# Nanobody variants against a probable phosphoglycerate mutase

Target, a probable phosphoglycerate mutase from Arthrobacter: MRLFLVRHGQTPSNLLRALDTGRPGPGLTDLGLEQARALVERLSAEHLDAVYASPLLRAQLTAGPLSQARNLTATVLEGLEEIGAGALEMLNDDDSCASYGAHVIAWGLGDSLSRIEGAEDHTTFFRRFDAAVDQMARTHGPDSSVLAVSHGAAIRCWTAARVQHDGAFDVRLPLANTGIVAVEGTPGSWRLHGLL

Starting nanobody, numbered sequentially along the chain: EVQLVESGGGLVKPGGSLRLSCAASGFTVSTFLMAWFRQAPGKEREFVSAINIRGGTLYADSVKGRFTISRDNAKNSLYLQMNSLRAEDTAVYYCAAKDVTGGDRSPTYWGQGTLVTVSS

Computed backbone of the complex, before any changes:
């Protein structure tokens, strides 16, 4: 299957540089809504069999314009949520942002011992995100094209750990709002198709 | 049961000051993410300030340098000191609380709000 993992559009918390990872979370800024609408044209050459979104409001709002244009109903899928910030939640100082960023990078590079107090551990994150990807693959089969709106840290971390990319993907680099990681394959055998 | 009760709103002239209070019950304020939001008539609710369980603070750009968030663990209360008030600060101010130590999926709890009017 081809799987498009999309980071949600810009939110007010992104403008504040706040580590906002909890439910339901904020909606989109005016720019975030424009980014969501722009996905229609940006993906105009791509066939889609289904659209999924994380339970967080910003992910669902980002999926809306594309799903409507394709006459698809976006399915809310548990497990696609952002990596929790725990005790760092809603902070925006340089040290807190650096700690959260280092934590995400550590998990993406295989350091399963990195923890943030009050947040999920490595095993819990990968179990839920892998389960969500596996469910999409089982539902739609190997010849399908599927899009899922998720979150920057979760997408980067999962891609670094689960996708063969031959150095074309760097977990240290940010994923822009509505940035896309496209992968091809099946569970256990994902390859990077592109960064859009 | 988690409850949040705001007080200290009122009418103040531009350039004046107010101190908002939020009395919390059902949890200890030092163990939750605590925040202030505001909503002006006809506008969406917007973020004002937060204080984390580690004591770190965050301010919206529109209030930075004028507003100060604090908490008093002995009184189990959250405060917002508002200085140099402007007409655009007129809103209903809400106290908000979230448990971030037991999981990321806890609900946000809200008070009923207190009205601040800045008018000459």
């Amino acid at each position: 299957m081809r799987l498009f993992l999309v980071r949600h559009g810009q939110t007010p918390s992104n403008l504040l540089r706040a580590l906002d990872t909890g439910r339901p979370g904020p909606g989109l800024t005016d720019l975030g809504l424009e980014q969501a609408r722009a996905l229609v044209e940006r993906l105009s050459a791509e066939h889609l069999d289904a659209v999924y979104a994380s339970p967080l409001l910003r992910a669902q709002l980002t999926a809306g314009p594309l799903s409507q244009a394709r006459n698809l109903t976006a399915t809310v899928l548990e497990g696609l949520e952002e990596i929790g910030a725990g005790a760092l939640e809603m902070l925006n100082d340089d040290d807190s942002c650096a700690s959260y960023g280092a934590h995400v990078i550590a998990w993406g590079l295989g350091d399963s011992l990195s923890r943030i107090e009050g947040a999920e551990d490595h095993t819990t994150f990968f179990r839920r995100f892998d389960a969500a990807v596996d469910q999409m693959a089982r539902t739609h089969g190997p010849d399908s094209s599927v899009l899922a709106v998720s979150h920057g840290a979760a997408i980067r971390c999962w891609t670094a750990a689960r996708v063969q990319h031959d150095g074309a993907f760097d977990v240290r680099l940010p994923l822009a709002n509505t940035g896309i990681v496209a992968v091809e394959g099946t569970p256990g055998s994902w390859r990077l198709h592109g960064l859009l | 049961e988690v409850q949040l009760v705001e007080s200290g709103g009122g009418l103040v002239k531009p350039g004046g000051s107010l101190r908002l209070s939020c009395a919390a019950s059902g949890f200890t304020v030092s163990t939750f993410l605590m925040a202030w939001f505001r909503q002006a008539p006809g506008k969406e609710r917007e973020f004002v300030s937060a204080i984390n369980i580690r004591g770190g603070t965050l301010y919206a750009d529109s209030v930075k340098g004028r507003f100060t968030i604090s908490r008093d663990n002995a009184k189990n209360s959250l405060y917002l000191q508002m200085n140099s008030l402007r007409a655009e600060d007129t809103a209903v101010y809400y106290c908000a609380a979230k448990d971030v130590t037991g999981g990321d999926r806890s609900p946000t709890y809200w008070g009923q709000g207190t009205l601040v009017t800045v008018s000459s």

All structures and binding outcomes here are computer predictions rather than measurements.

## 1. R105Y and T108Y

With the CDR3 replacements R105Y and T108Y, computed binding goes up sharply. Binder Arg105 forms salt bridges with target Glu78 and Glu81, but sits near the like charges of Arg23 and Arg128. Tyr105 instead packs against target Glu81 and Arg128 and hydrogen-bonds to Glu120 and Arg128. Binder Tyr108 grazes target Arg23 and Met90, whereas threonine has no steady contact.

Elsewhere, binder Arg54 gains a salt bridge to target Glu117, and binder Asp104 no longer lies near target Glu120. Reduced repulsion may contribute, though neither replacement can be credited alone. This variant becomes the baseline.

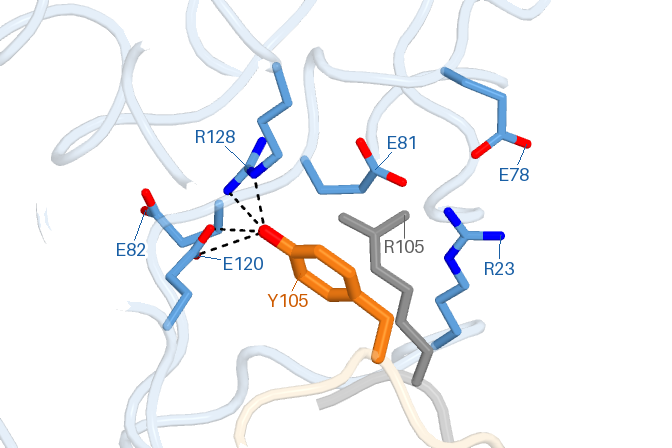
R105Y, with the old side chain in gray, the new in orange, and target residues including Arg23, Glu81, Glu120 and Arg128 in blue. Dashes in these pictures mark polar contacts in a single prediction; the text goes by what most predictions agree on, which may be fewer bonds.

## 2. K98R

K98R, also in CDR3, outperforms the baseline in silico. Lysine only brushes target Gly22 and Glu89, while arginine packs against Glu89 and forms a salt bridge with it. Its broad guanidinium group probably reaches the carboxylate more easily. Binder Leu58 also gains contact with target Leu16 and Ala18. The replacement is carried forward.

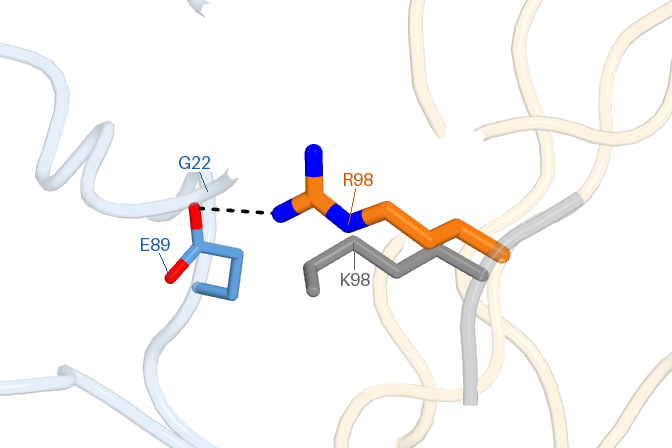
K98R beside target Gly22 and Glu89.

## 3. L33I

The predicted effect of L33I in CDR1 is negative. Leucine rests against target Met90, and isoleucine keeps that contact while adding Glu89. The contacts do not explain the decline, although branching closer to the backbone may fit less comfortably. Touching more residues need not mean a better design, and the baseline keeps Leu33.

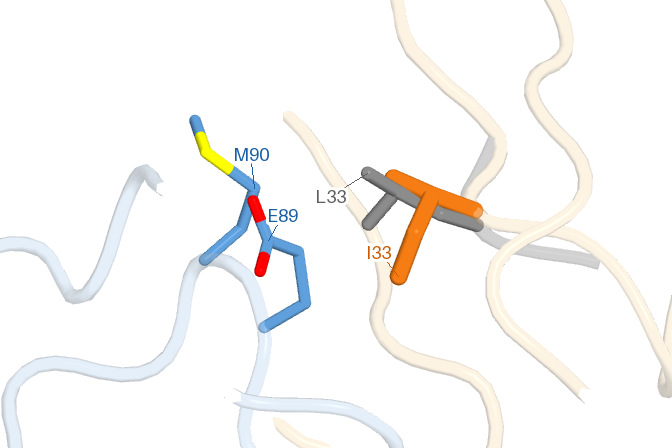
L33I beside target Glu89 and Met90.

## 4. L33I and I53H

Combining L33I with I53H in CDR2 sends computed binding far down. In the baseline, Leu33 contacts target Met90 and Ile53 contacts target Ala87. The variant cannot be placed reliably, so its contacts are unknown. Since L33I alone costs less, polar histidine plausibly adds a penalty beside alanine's methyl group. Neither is kept.

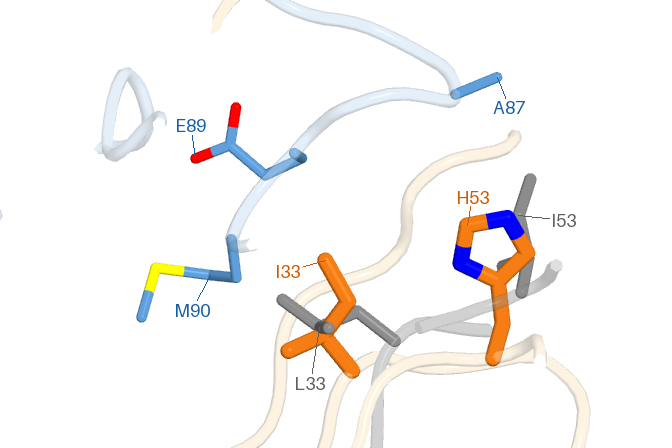
L33I and I53H with target Ala87, Glu89 and Met90.

## 5. G56L

The CDR2 variant G56L is expected to be a much weaker binder. Gly56 lightly touches target Leu91, yet a hydrophobic side chain here leaves no dependable binding arrangement. The loop may lack room for leucine or need a backbone shape that glycine adopts more readily. Glycine stays.

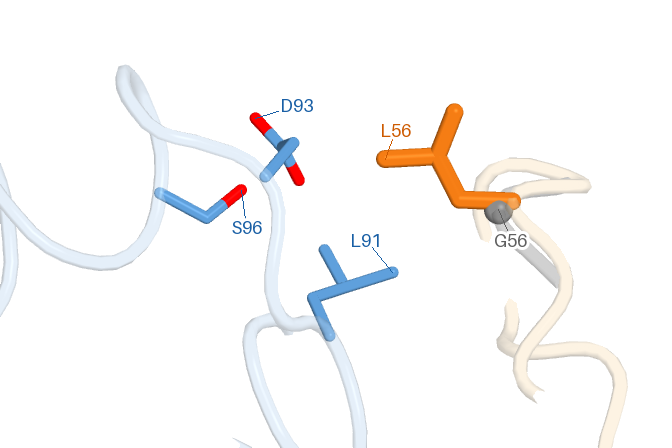
G56L laid onto the baseline pose near target Leu91, Asp93 and Ser96.

## 6. L58H and Y105S

Together, L58H and Y105S greatly underperform in silico. The baseline's Leu58, in CDR2, lies against target Leu16, Ala18, Met90 and Asn92, while its Tyr105 now rests on target Arg23. The variant's placement is uncertain. Added polarity on a largely hydrophobic patch or loss of the tyrosine ring could be responsible, and both replacements are dropped.

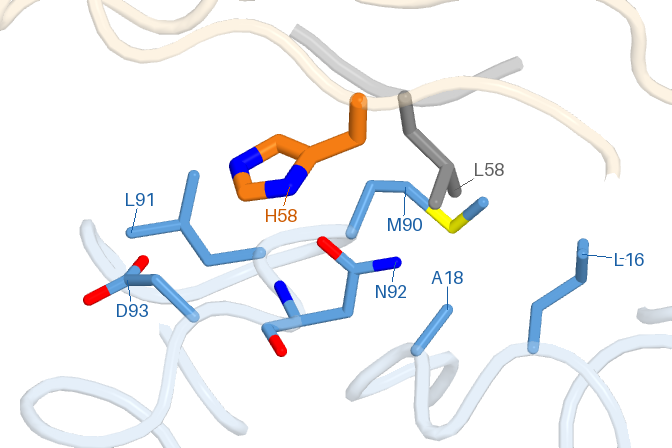
L58H among target residues including Leu16, Ala18, Met90 and Asn92.

## 7. N52R and I53V

N52R and I53V, neighbors in CDR2, have a strongly negative predicted effect. Binder Asn52 hydrogen-bonds to the backbone of target Ala87 and Glu89 and packs against Leu91. Arginine is probably too long to reproduce those bonds, and valine offers target Ala87 less surface than isoleucine does. No trustworthy complex emerges to check either idea, and the baseline stands.

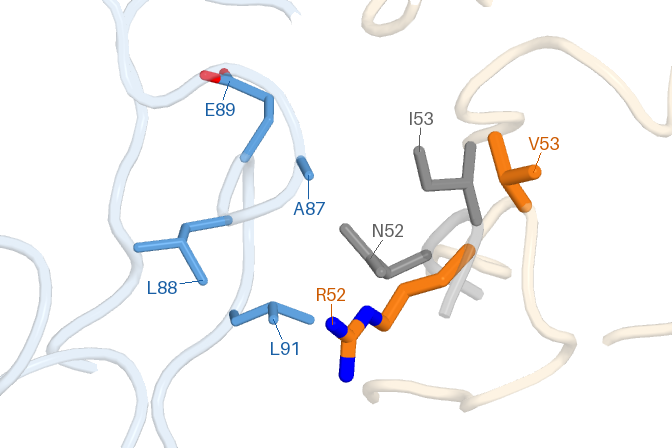
N52R and I53V with target Ala87, Leu88, Glu89 and Leu91.

## 8. N52G and L58N

Computed binding goes down steeply with N52G and L58N. Glycine removes the amide that bonds to the target backbone, and asparagine puts a polar group where leucine meets the target's Met90 patch. Either could explain why the variant has no reliable pose. The pair is set aside.

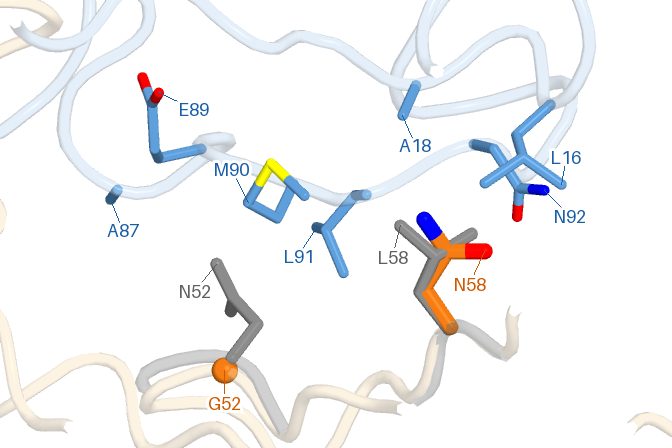
N52G and L58N laid onto the baseline pose, with target residues including Leu16, Ala87, Glu89 and Met90.

## 9. R54K and L58W

A much weaker binder is expected from R54K with L58W, both in CDR2. The baseline's Arg54 pairs with target Glu117, and lysine retains the positive charge with less reach. Tryptophan may be too bulky for leucine's place against target Leu16, Ala18, Met90 and Asn92. Without a credible pose, that remains an inference. Neither replacement is adopted.

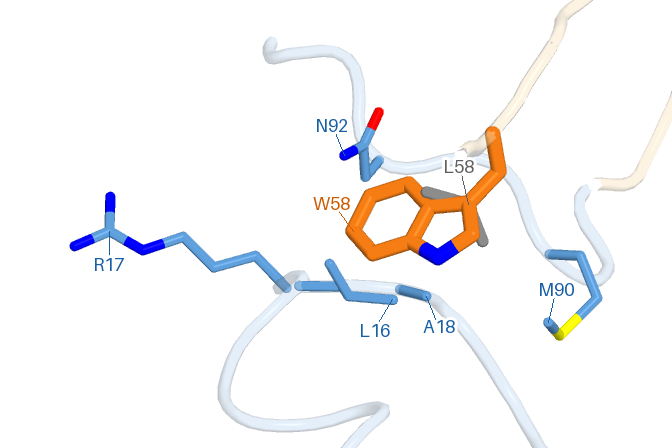
L58W laid onto the baseline pose near target Leu16, Arg17, Ala18, Met90 and Asn92.

## 10. N52G and Y59A

The CDR2 pair N52G and Y59A underperforms by a wide margin in silico. Binder Tyr59 only skims target Leu16, making the loss of Asn52's hydrogen bonds a tempting explanation. However, tyrosine might also support the nanobody's own structure, and the new contacts are unresolved. The baseline is unchanged.

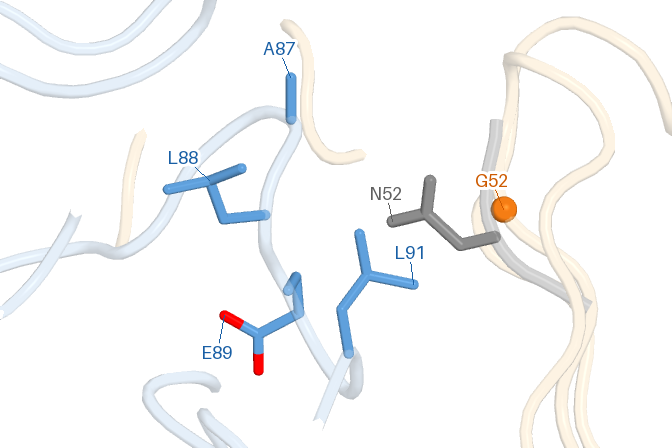
N52G beside target Ala87, Leu88, Glu89 and Leu91.

## 11. R54G and Y105S

For R54G with Y105S, the predicted effect is large and negative. These replacements remove the charge that pairs with target Glu117 and the ring that lies on target Arg23. Glycine may also loosen CDR2. The variant finds no convincing placement and is not kept.

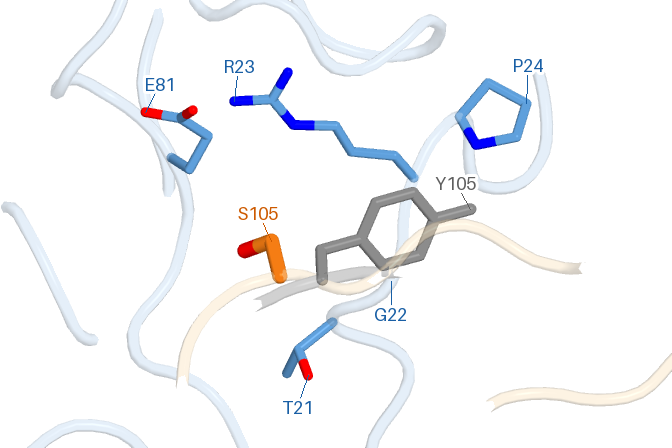
Y105S near target Thr21, Gly22, Arg23, Pro24 and Glu81.

## 12. L33Y and Y105F

L33Y and Y105F bring computed binding down markedly. Tyrosine may crowd target Met90 where leucine fits, while phenylalanine keeps the ring that meets target Arg23 but lacks the hydroxyl. The pose is uncertain and the effects cannot be separated, so this does not establish a need for that hydroxyl. Both are discarded.

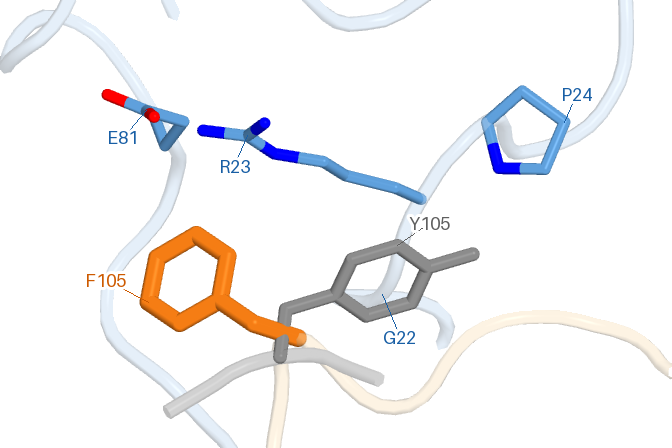
Y105F near target Gly22, Arg23, Pro24 and Glu81.

## 13. R98N and Y105E

The variant carrying R98N and Y105E is expected to be a far weaker binder. Asn98 loses arginine's packing and salt bridge with target Glu89 and merely grazes Gly22. Glu105 gives up tyrosine's contact with target Arg23 and finds no steady partner, so a nearby opposite charge does not guarantee a salt bridge. The baseline holds.

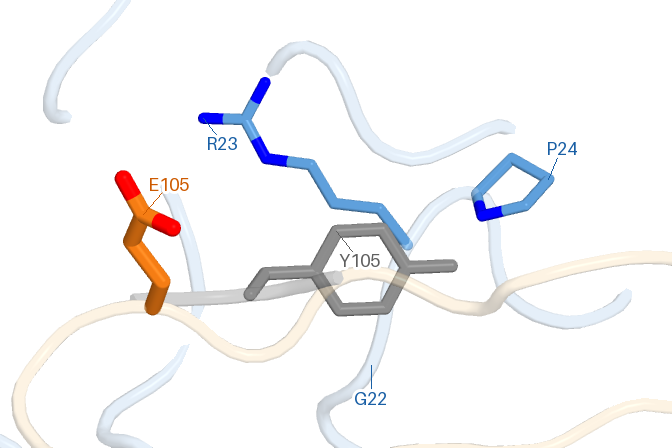
Y105E with target Gly22, Arg23 and Pro24.

## 14. N52S

N52S alone underperforms heavily in silico. Serine still touches target Leu91, but the hydrogen bonds to the Ala87 and Glu89 backbone disappear. Binder Leu58 also loses target Leu16 and Ala18. This single replacement suggests that polarity is not enough: asparagine's length and amide geometry probably position the surrounding loop. Asn52 is retained.

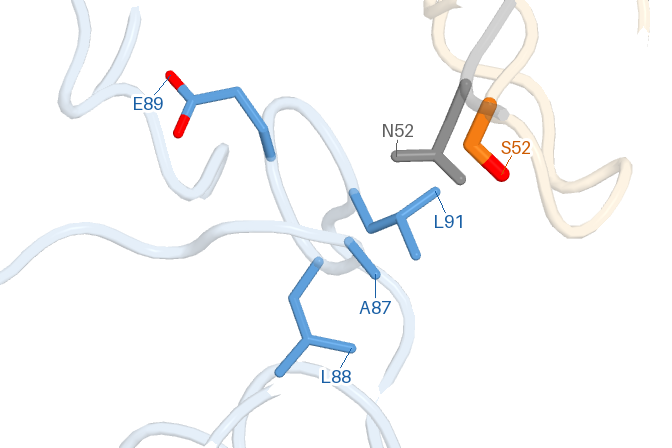
N52S beside target Ala87, Leu88, Glu89 and Leu91.

## 15. L58F and V100R

Pairing L58F with V100R in CDR3 has a very negative predicted effect. The baseline's Val100 sits against target Gly86 and Glu89, where arginine may be too large despite its complementary charge. Phenylalanine may likewise fit the target's Met90 patch less well than leucine. No reliable structure settles the matter, and neither is carried forward.

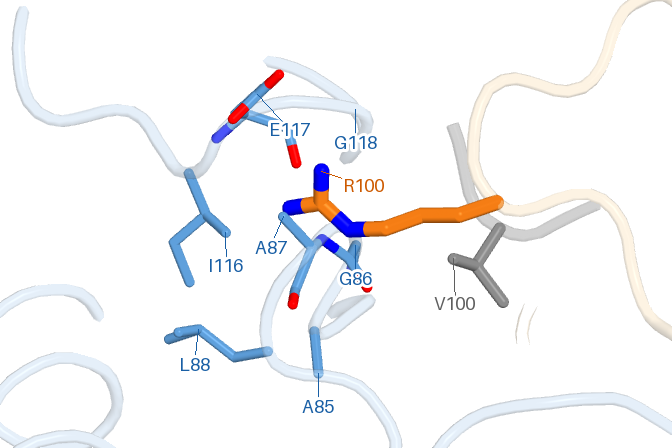
V100R laid onto the baseline pose near target residues including Gly86, Ala87, Glu117 and Gly118.

## 16. R54K and Y105R

With R54K and Y105R, computed binding goes up. Lys54 loses the salt bridge to target Glu117 and only brushes Ala87 and Leu88. Arg105, the starting residue, packs against target Arg23 as tyrosine does and adds a salt bridge to Glu81, despite the like charges of target Arg23 and Arg128.

That bridge may outweigh the costs, but neither replacement is isolated. The tolerance of Lys54 here also points toward L58W as the trouble in variant 9. This becomes the baseline.

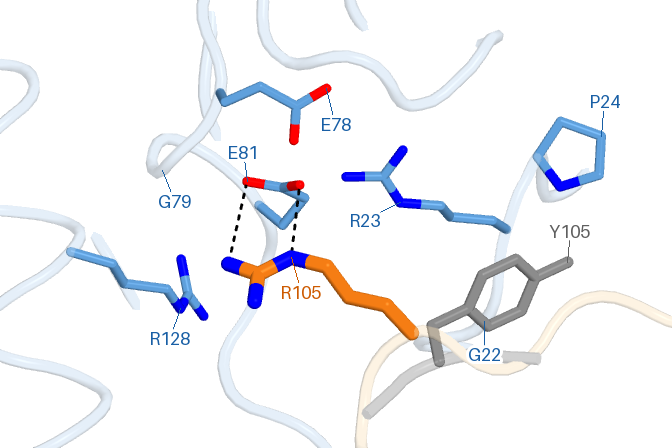
Y105R among target residues including Arg23, Glu78, Glu81 and Arg128.

## 17. L58I and T101Y

L58I with T101Y in CDR3 is expected to give a much weaker binder. The baseline's Leu58 now contacts target Met90 and Asn92, and isoleucine adds Ala18. Tyr101 keeps threonine's contact with target Gly118, adding packing and a hydrogen bond to Glu117. However, binder Arg98 stops packing against target Glu89. That loss may outweigh the gains, although the responsible replacement is unclear. Both are rejected.

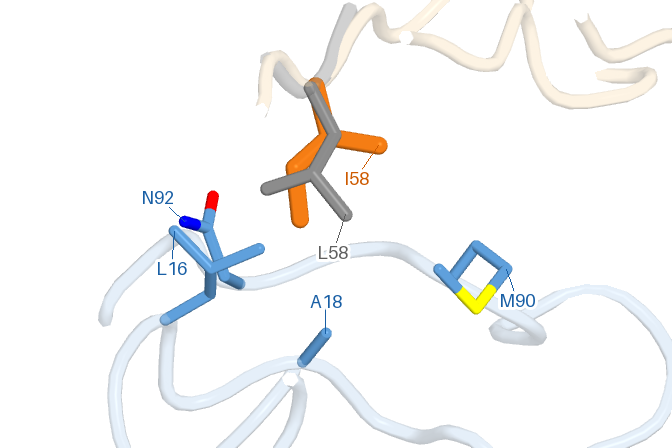
L58I with target Leu16, Ala18, Met90 and Asn92.

## What the predictions favor

Variant 16 is the best overall and far outperforms the start in silico, with a confidently modelled interface. Its net replacements are R54K, K98R and T108Y.

Final sequence: EVQLVESGGGLVKPGGSLRLSCAASGFTVSTFLMAWFRQAPGKEREFVSAINIKGGTLYADSVKGRFTISRDNAKNSLYLQMNSLRAEDTAVYYCAARDVTGGDRSPYYWGQGTLVTVSS

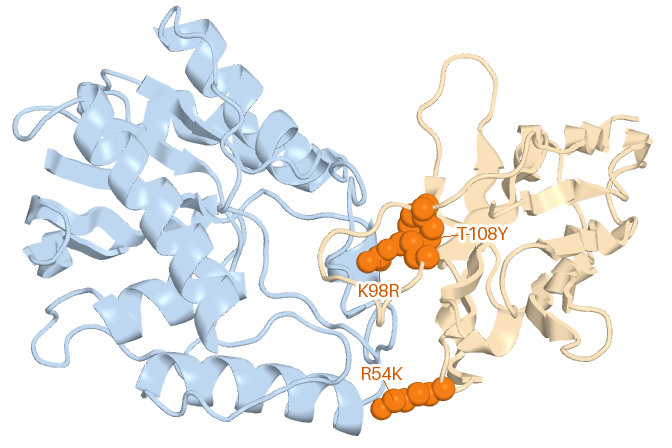
The final complex, with the target in pale blue, the binder in pale orange and side chains that differ from the start as orange spheres.

The predictions favor a binder fitted closely to the target loop from Gly86 to Asn92. Single replacements give the clearest preferences: asparagine at binder position 52 for the target backbone, arginine at 98 for target Glu89, leucine over isoleucine at 33 against target Met90, and glycine over leucine at 56.

Binder Phe47, Ile53, Leu58 and Val100 supply the surrounding hydrophobic packing, though their support comes only from modelled contacts or paired replacements. At binder position 105, arginine and tyrosine both appear in improved variants, suggesting that a large side chain able to pack and make polar bonds suits the mixed charges around target Arg23 and Glu81. The salt bridge to target Glu117 appears dispensable.

The predictions disfavor shortening binder Asn52 and, less certainly, putting polar or aromatic residues at 58, or serine or glutamate at 105. Extra contacts seem a poor trade when they disturb the hold on target Glu89.